Scientist: The target is an antibiotic biosynthesis monooxygenase family protein from the Bacteroidota/Chlorobiota group.
Target sequence: MIARTWHGVVPIEKGDAYYEYLLKTGLNDYQHTEGNLGLQVLRRSEGDKMHYFLITFWDSYEAIKAFAGEDYEKARYYPEDKAYLIEFEPFVTHYEVLYPPKR
Starting binder: QKSLLSEYAEIREEFIDEMEENPEEYAKKSEDEIFNELLDKLPEANGGKPIKVSPELQDILVEFVDKLDEFLEKHAQ

Backbone model:
């Protein structure tokens, strides 16, 4: 099992609106992808910023490549993300899951 | 003397020129694919660090997306 992680930052006043936007865009794509085992959406406020972490779980790198392409370590963005994000991280990070969460 | 914002604007203009010179190649791509190709050029210029989105950079990206929409609409037939 592989965890694929993404970090983003939005203005604090857009924190709730960004979650609604994620529900309509990115989160649906993961749920209907073969080899995706689930996801978590985490957030943390920091002053005038809201940090978002997406953790998606996968059964293989082949499934990740089928979803994200051969250059799977690059972060992927929608054009509409420019209305929310105050940082574009160029890469996502992958981790081996040693002790998976229970269903 | 080159500012970071002038580098982003140059990359945008060079990419728009590439699309106009190769319309059949880019007309086959989605808006999302082309947007990410632009962003990929920006991180490489910054050595792989996060791109900070100032109001000025946001304006640069808005102009790119507007031109991208015009390009795709023009070649949608």
């Amino acid at each position: 099992m592989i965890a694929r992680t993404w970090h983003g930052v939005v203005p604090i006043e857009k924190g709730d609106a960004y979650y609604e936007y994620l529900l309509k865009t990115g989160l649906n794509d993961y749920q209907h992808t073969e080899g995706n085992l689930g996801l978590q959406v985490l957030r943390r406020s920091e002053g005038d910023k809201m940090h978002y972490f997406l953790i998606t779980f996968w059964d293989s790198y082949e499934a990740i490549k089928a979803f994200a392409g051969e250059d799977y370590e690059k972060a992927r963005y929608y054009p509409e993300d420019k209305a929310y994000l105050i940082e574009f991280e160029p890469f996502v990070t992958h981790y081996e899951v040693l002790y998976p969460p229970k269903r | 003397q080159k500012s970071l914002l002038s580098e982003y604007a140059e990359i945008r203009e060079e990419f728009i020129d590439e699309m106009e010179e190769n319309p059949e190649e880019y007309a086959k791509k989605s808006e999302d694919e082309i947007f990410n190709e632009l962003l990929d050029k920006l991180p490489e210029a910054n050595g792989g660090k996060p791109i900070k989105v100032s109001p000025e950079l946001q304006d640069i990206l808005v102009e790119f997306v507007d031109k991208l929409d015009e390009f795709l609409e023009k070649h949608a037939q």
Both the structures and the verdicts on binding here are computed from modelled complexes, not measured.

Scientist: After Glu31Ser and Phe35Gln, does the binder bind the target more or less avidly?

Colleague: Far less avidly, the model predicts, so the starting design stays the current lead. Both residues sit on the binder's helix 3. In the lead, Phe35 lies against the target's Tyr77, Tyr78 and Pro79, and Glu31 rests on Pro79 despite having the target's Glu80 nearby. With the pair changed, the prediction no longer settles on a binding pose. Perhaps polar Gln35 is a poor replacement for an aromatic ring in that greasy patch, but the two mutations aren't separated.

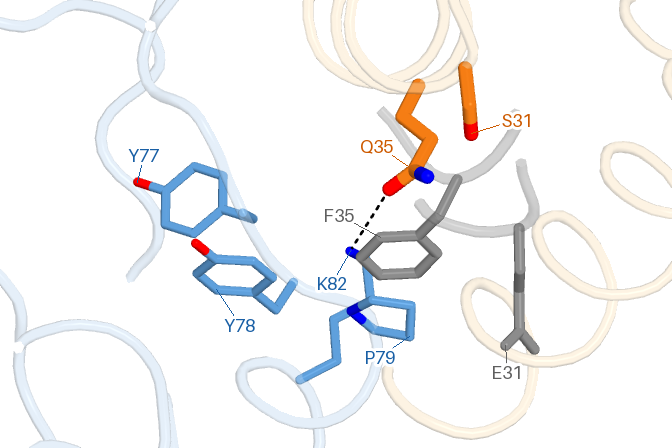
Close-up of Phe35Gln and Glu31Ser, with the old side chains in gray, the new ones in orange and the target's Tyr77, Tyr78, Pro79 and Lys82 in blue. Each close-up shows one of several predicted models, with close polar atoms joined by dashes; the text follows the consensus of the predictions, so the two can differ.

Scientist: Does Asn36Leu with Gly48His compromise recognition of the target?

Colleague: Yes, recognition is badly compromised, by prediction, and the lead stands. On helix 3, the side chain of Asn36 hydrogen-bonds to the backbone of the target's Tyr77 and touches Arg76. Gly48, in the loop after that helix, only grazes the target's Pro90 and Phe91. The modelled pose becomes uncertain with both changes. Leucine can't make a side-chain hydrogen bond, which may be part of the trouble, though His48 could contribute too.

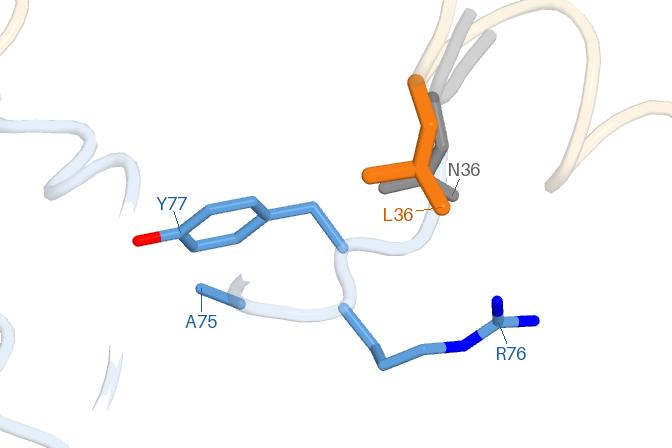
Close-up of Asn36Leu beside the target's Ala75, Arg76 and Tyr77.

Scientist: Tell me whether the Ile51Ala, Leu61Glu variant gains or loses affinity for the target.

Colleague: It loses a great deal of affinity, according to the prediction; the lead is unchanged. Ile51 is in the loop, where its backbone pairs with that of the target's Phe88 and its side chain covers the Phe88 ring. Leu61, on helix 4, lies along the target's Lys82. No dependable pose emerges for the variant. A likely factor is lost greasy surface, since alanine is small and glutamate is charged.

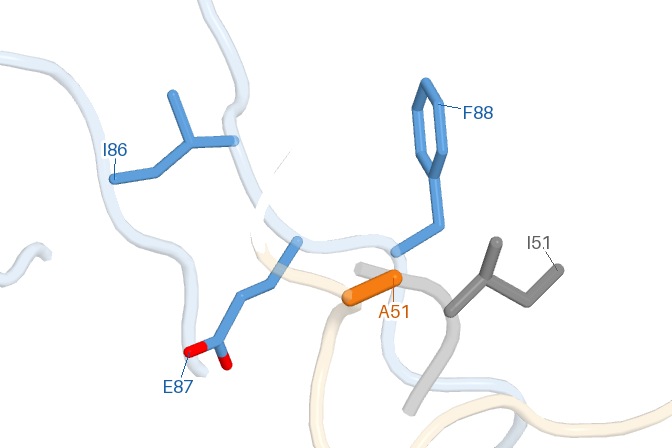
Close-up of Ile51Ala, laid onto the earlier design's pose, with the target's Ile86, Glu87 and Phe88.

Scientist: What's the combination of Asp32Trp, Asp40Tyr and Leu61Asp likely to do to binding?

Colleague: Likely diminish it severely, so the lead is kept. Asp32 and Asp40 are both on helix 3: the first touches the target's Tyr78, the second forms a salt bridge with Lys74. Leu61 covers Lys82 from helix 4. Again the predicted pose is unreliable. Tyr40 has no negative charge to offer Lys74, which plausibly hurts, but three mutations arrive together and can't be ranked.

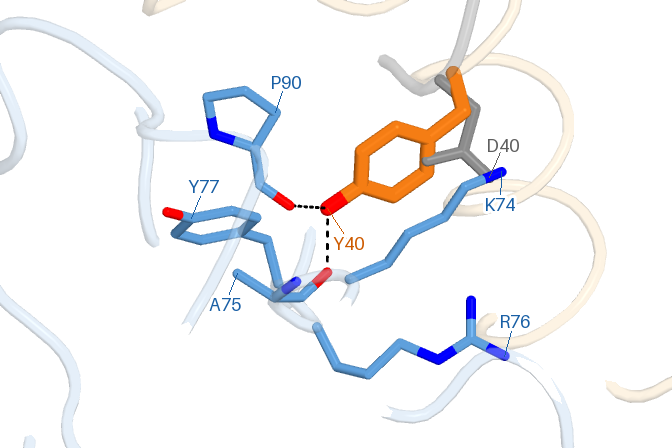
Close-up of Asp40Tyr near the target's Lys74, Ala75, Arg76, Tyr77 and Pro90.

Scientist: So if I introduce Asp32Phe, Ile51Asp and Val65Ile, does binding go down?

Colleague: Yes, it drops sharply in the prediction, and the lead holds. Val65 is the new position here: it sits on helix 4 against the target's Pro79 and Lys82. Asp32 touches Tyr78, and Ile51 covers Phe88. The variant has no trustworthy pose to read. My main suspicion is Asp51, which puts a charge where a greasy side chain meets an aromatic ring, but that is only an inference.

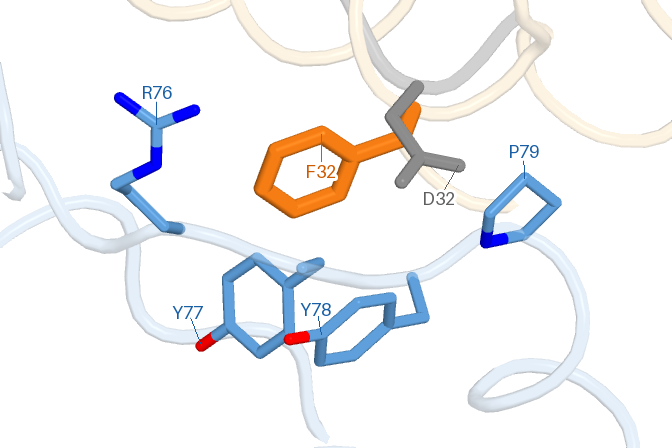
Close-up of Asp32Phe near the target's Arg76, Tyr77, Tyr78 and Pro79.

Scientist: After Ile51Met, Val62Tyr and Val65Phe, does the binder bind the target more or less avidly?

Colleague: Less avidly, it seems from the model, and the lead remains. Val62 and Val65 both face the target's Lys82 from helix 4, with Val65 also reaching Pro79, while Ile51 sits on Phe88. The three replacements stay largely greasy, yet the pose can't be predicted with confidence. Size may be the problem: two compact valines become large aromatics on the same helix.

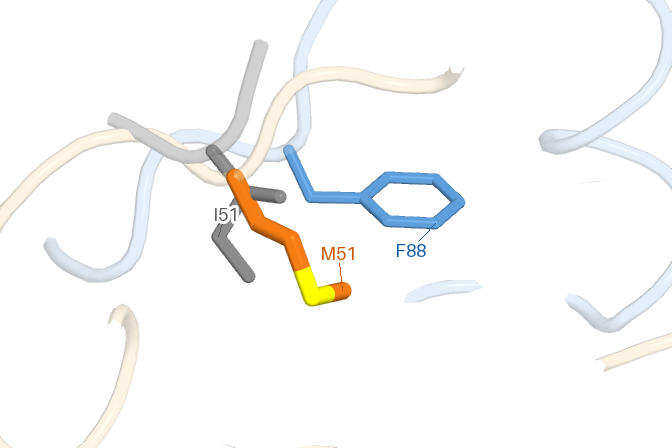
Close-up of Ile51Met beside the target's Phe88.

Scientist: Does the set Glu44Tyr, Ile51Tyr and Val53Met compromise recognition of the target?

Colleague: Yes, the prediction has recognition heavily compromised, so the lead doesn't change. Glu44, on helix 3, has no steady contact with the target. Ile51 and Val53 are loop residues whose backbones pair with the target's Phe88 and Ile86, and Val53 also touches Glu87 and Phe88. The modelled interface is no longer well defined. Bulkier side chains may fit poorly along this strip, though the round can't say which one matters.

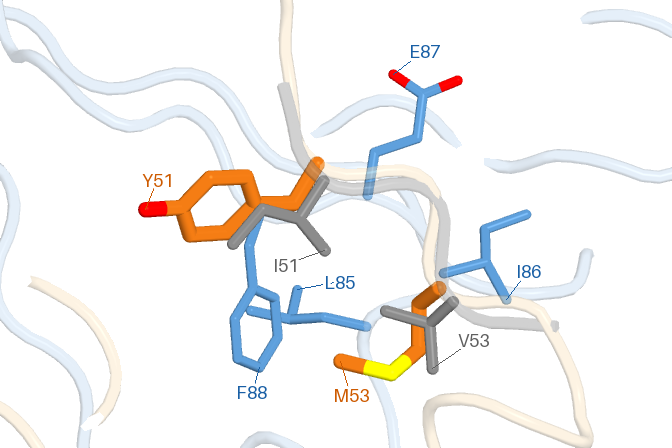
Close-up of Val53Met and Ile51Tyr with the target's Leu85, Ile86, Glu87 and Phe88.

Scientist: Tell me whether the Pro50Lys, Val62Thr variant gains or loses affinity for the target.

Colleague: It gains affinity, by prediction, and becomes the current lead. In the loop, Pro50 merely touches the target's Glu89; Lys50 forms salt bridges with both Glu87 and Glu89. Thr62 keeps the contact with Lys82 that Val62 had. The opposite charges at position 50 are the likeliest reason, although the threonine isn't tested alone.

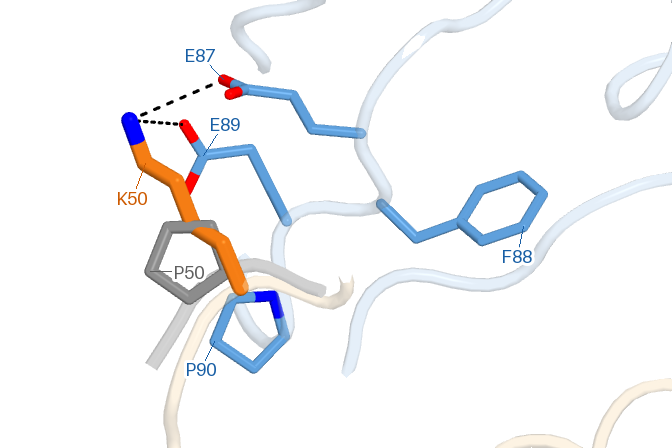
Close-up of Pro50Lys near the target's Glu87, Phe88, Glu89 and Pro90.

Scientist: What's Asp32Ser plus Pro43Met likely to do to binding?

Colleague: Likely enhance it, so this variant takes over as the lead. Ser32 now only skims the target's Tyr77, Tyr78 and Pro79, where Asp32 rested on Tyr78. Pro43, at the far end of helix 3, has no steady contact in the previous lead, while Met43 lies on Phe88 and Pro90. Nearby, Leu61 gains Phe88 and Val53 gains Leu85, but Ile51 and Thr62 lose side-chain packing. Methionine's longer, greasy side chain probably helps, though the credit is shared.

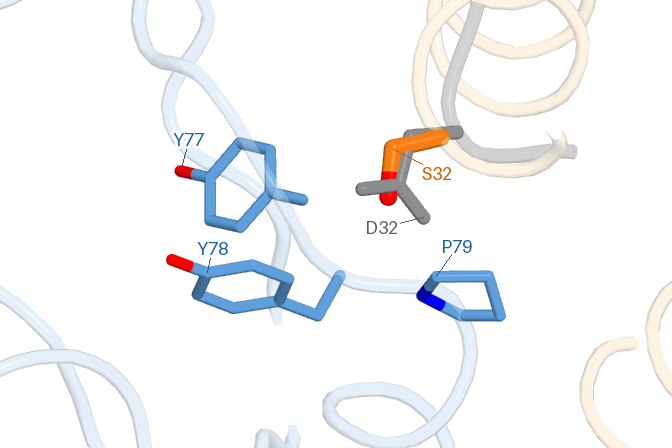
Close-up of Asp32Ser near the target's Tyr77, Tyr78 and Pro79.

Scientist: So if I introduce Glu31Asp and Lys52Ile, does binding go down?

Colleague: No, it holds about steady in the prediction, and the lead is retained. Asp31 still rests on the target's Pro79. In the loop, Ile52 grazes Ile86 and Glu87 just as Lys52 does. Elsewhere, Thr62 regains Lys82 while Lys50 loses its salt bridge with Glu89. The small net effect probably reflects how little these two side chains do at the interface.

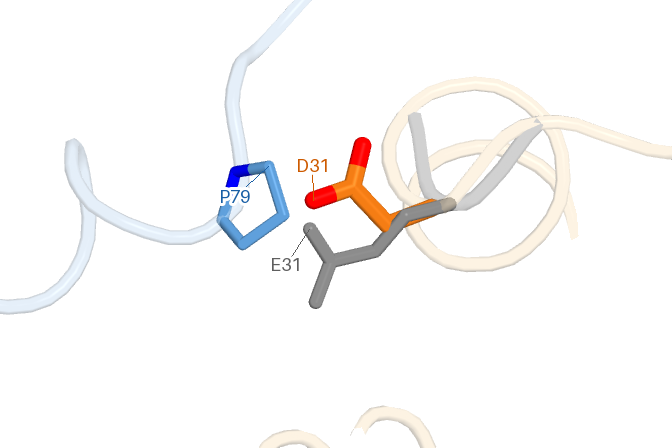
Close-up of Glu31Asp beside the target's Pro79.

Scientist: After Glu31Asp, Ile51Leu and Thr62Asp, does the binder bind the target more or less avidly?

Colleague: More avidly, it seems from the prediction, and all three mutations carry forward into a new lead. Leu51 keeps the backbone pairing with the target's Phe88 and restores side-chain packing on it. Asp62 forms a salt bridge with Lys82, which Thr62 only grazed. Asp31 stays on Pro79, still near like-charged Glu80. Val53 gives up Leu85 and Glu87. The new charge pair at Lys82 is a plausible gain, but its share can't be isolated.

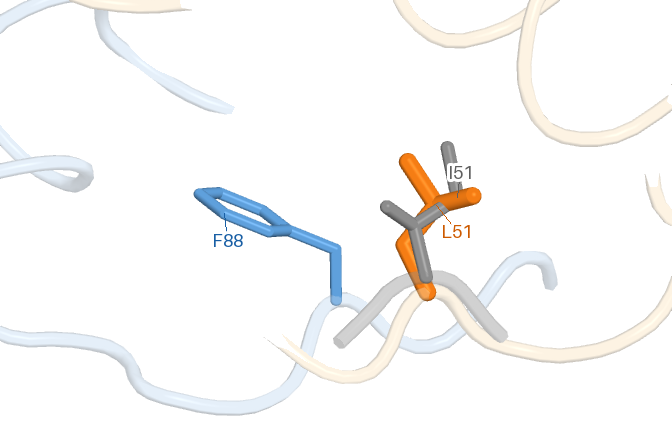
Close-up of Ile51Leu beside the target's Phe88.

Scientist: Does Gln58Leu with Asp69Glu compromise recognition of the target?

Colleague: No, predicted recognition is about the same, so the lead stays put. On helix 4, the side chain of Gln58 hydrogen-bonds to the backbone of the target's Lys82; Leu58 swaps that for packing against Lys82. Position 69, further along the helix, has no steady contact before or after. The lost hydrogen bond and the gained greasy contact may roughly cancel.

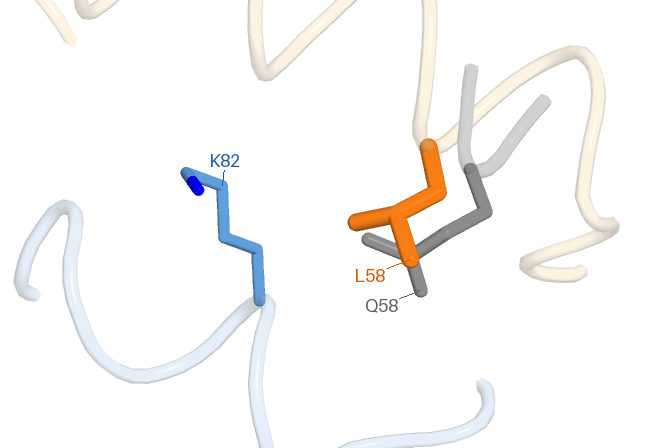
Close-up of Gln58Leu beside the target's Lys82.

Scientist: Tell me whether the Ser6Glu, Lys52Ile variant gains or loses affinity for the target.

Colleague: Neither, to any clear extent; predicted affinity is about unchanged, and so is the lead. Position 6 is on helix 1, without steady target contact either way. Lys52 grazes the target's Ile86, whereas Ile52 settles against Glu87. That contact brings no evident benefit, perhaps because isoleucine can't pair with Glu87's charge.

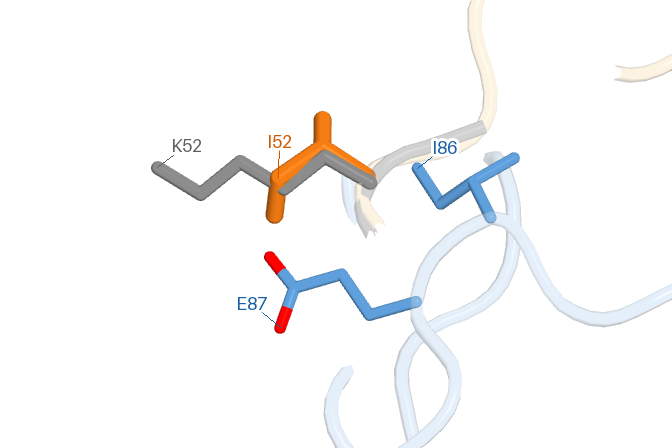
Close-up of Lys52Ile near the target's Ile86 and Glu87.

Scientist: What's Gln1His together with Leu42Ser likely to do to binding?

Colleague: Likely diminish it, so the lead is kept. Neither position, one at the binder's start and one on helix 3, steadily touches the target before or after. Phe35 even picks up a contact with the target's Phe88. The contacts don't explain this loss.

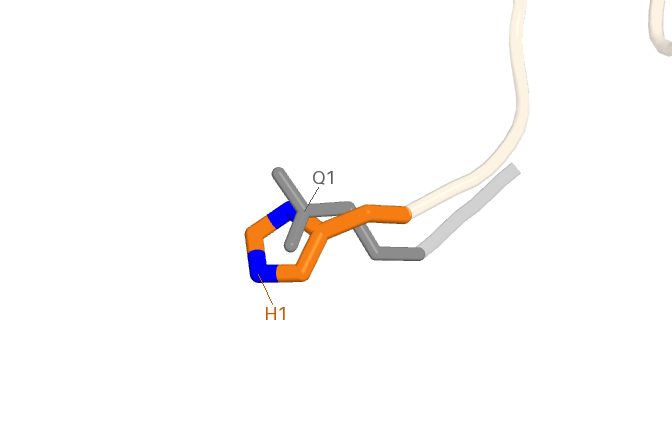
Close-up of Gln1His, with no target residue near enough to be drawn.

Scientist: So if I introduce Asp40Glu and Leu61Arg, does binding go down?

Colleague: Yes, by a large margin in the prediction, and the lead stands. Glu40 keeps the salt bridge with the target's Lys74 and adds one with Arg76. Arg61 hydrogen-bonds to the backbone of Lys82 but loses Leu61's packing on Phe88. Asp31 also comes away from Pro79, and Lys50 no longer packs on Glu87. Placing positive Arg61 beside positive Lys82 is a likely cost, though Glu40 isn't cleared.

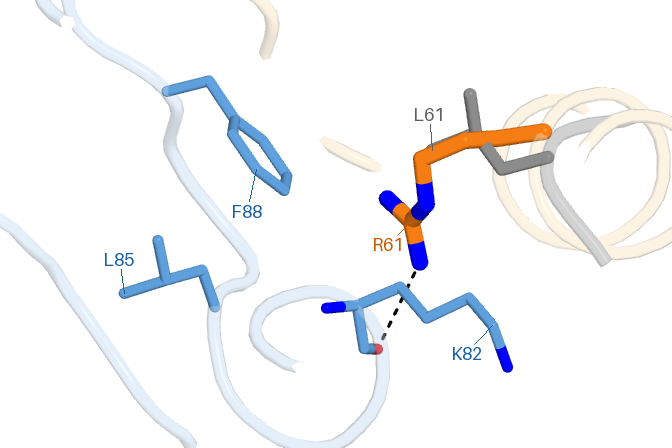
Close-up of Leu61Arg near the target's Lys82, Leu85 and Phe88.

Scientist: After Ser32Ile and Lys49Val, does the binder bind the target more or less avidly?

Colleague: Less avidly, the model suggests, so the lead is unchanged. Ile32 packs on the target's Arg76 and Tyr78, where Ser32 only skims the surface. In the loop, position 49 grazes Pro90 with either residue. The added contact doesn't account for a loss, and the contacts offer no clear reason.

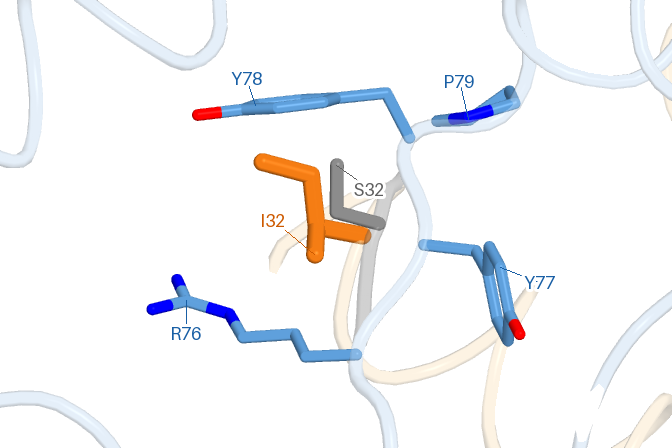
Close-up of Ser32Ile near the target's Arg76, Tyr77, Tyr78 and Pro79.

Scientist: Which design is the overall best, then?

Colleague: The lead from the Glu31Asp, Ile51Leu and Thr62Asp round, which also carries Asp32Ser, Pro43Met and Pro50Lys. It is predicted to bind far better than the start.
Final binder: QKSLLSEYAEIREEFIDEMEENPEEYAKKSDSEIFNELLDKLMEANGGKKLKVSPELQDILDEFVDKLDEFLEKHAQ

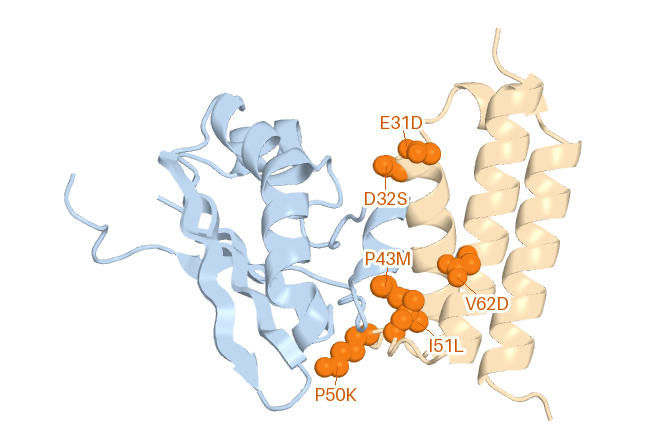
The whole final complex, with the target in pale blue, the binder in pale orange and the side chains that differ from the start as orange spheres.

Scientist: What does this target want from a binder?

Colleague: The predictions favor greasy side chains matched to its greasy patches. Phe35 covers Tyr77, Tyr78 and Pro79; Leu51, Leu61 and Met43 gather around Phe88; Val53 and Val65 complete the surface. At 51, leucine appears in an improved design, while alanine, aspartate, methionine and tyrosine appear only in losing combinations. At 61, so do glutamate, aspartate and arginine.

Charges and hydrogen bonds belong at specific spots. Asp40 meets Lys74, Asp62 meets Lys82 and Lys50 meets Glu87. Asn36 reaches the backbone of Tyr77. Gln58 does the same at Lys82, though leucine seems tolerated there.

As for what to avoid, the predictions disfavor polar or charged replacements in the greasy core, and large side chains at 32, 62 and 65. More contact isn't automatically better, as Ser32Ile shows, and residues away from the target can still matter, as the Gln1His and Leu42Ser round suggests. Most mutations come in groups, so these are leanings to test one at a time.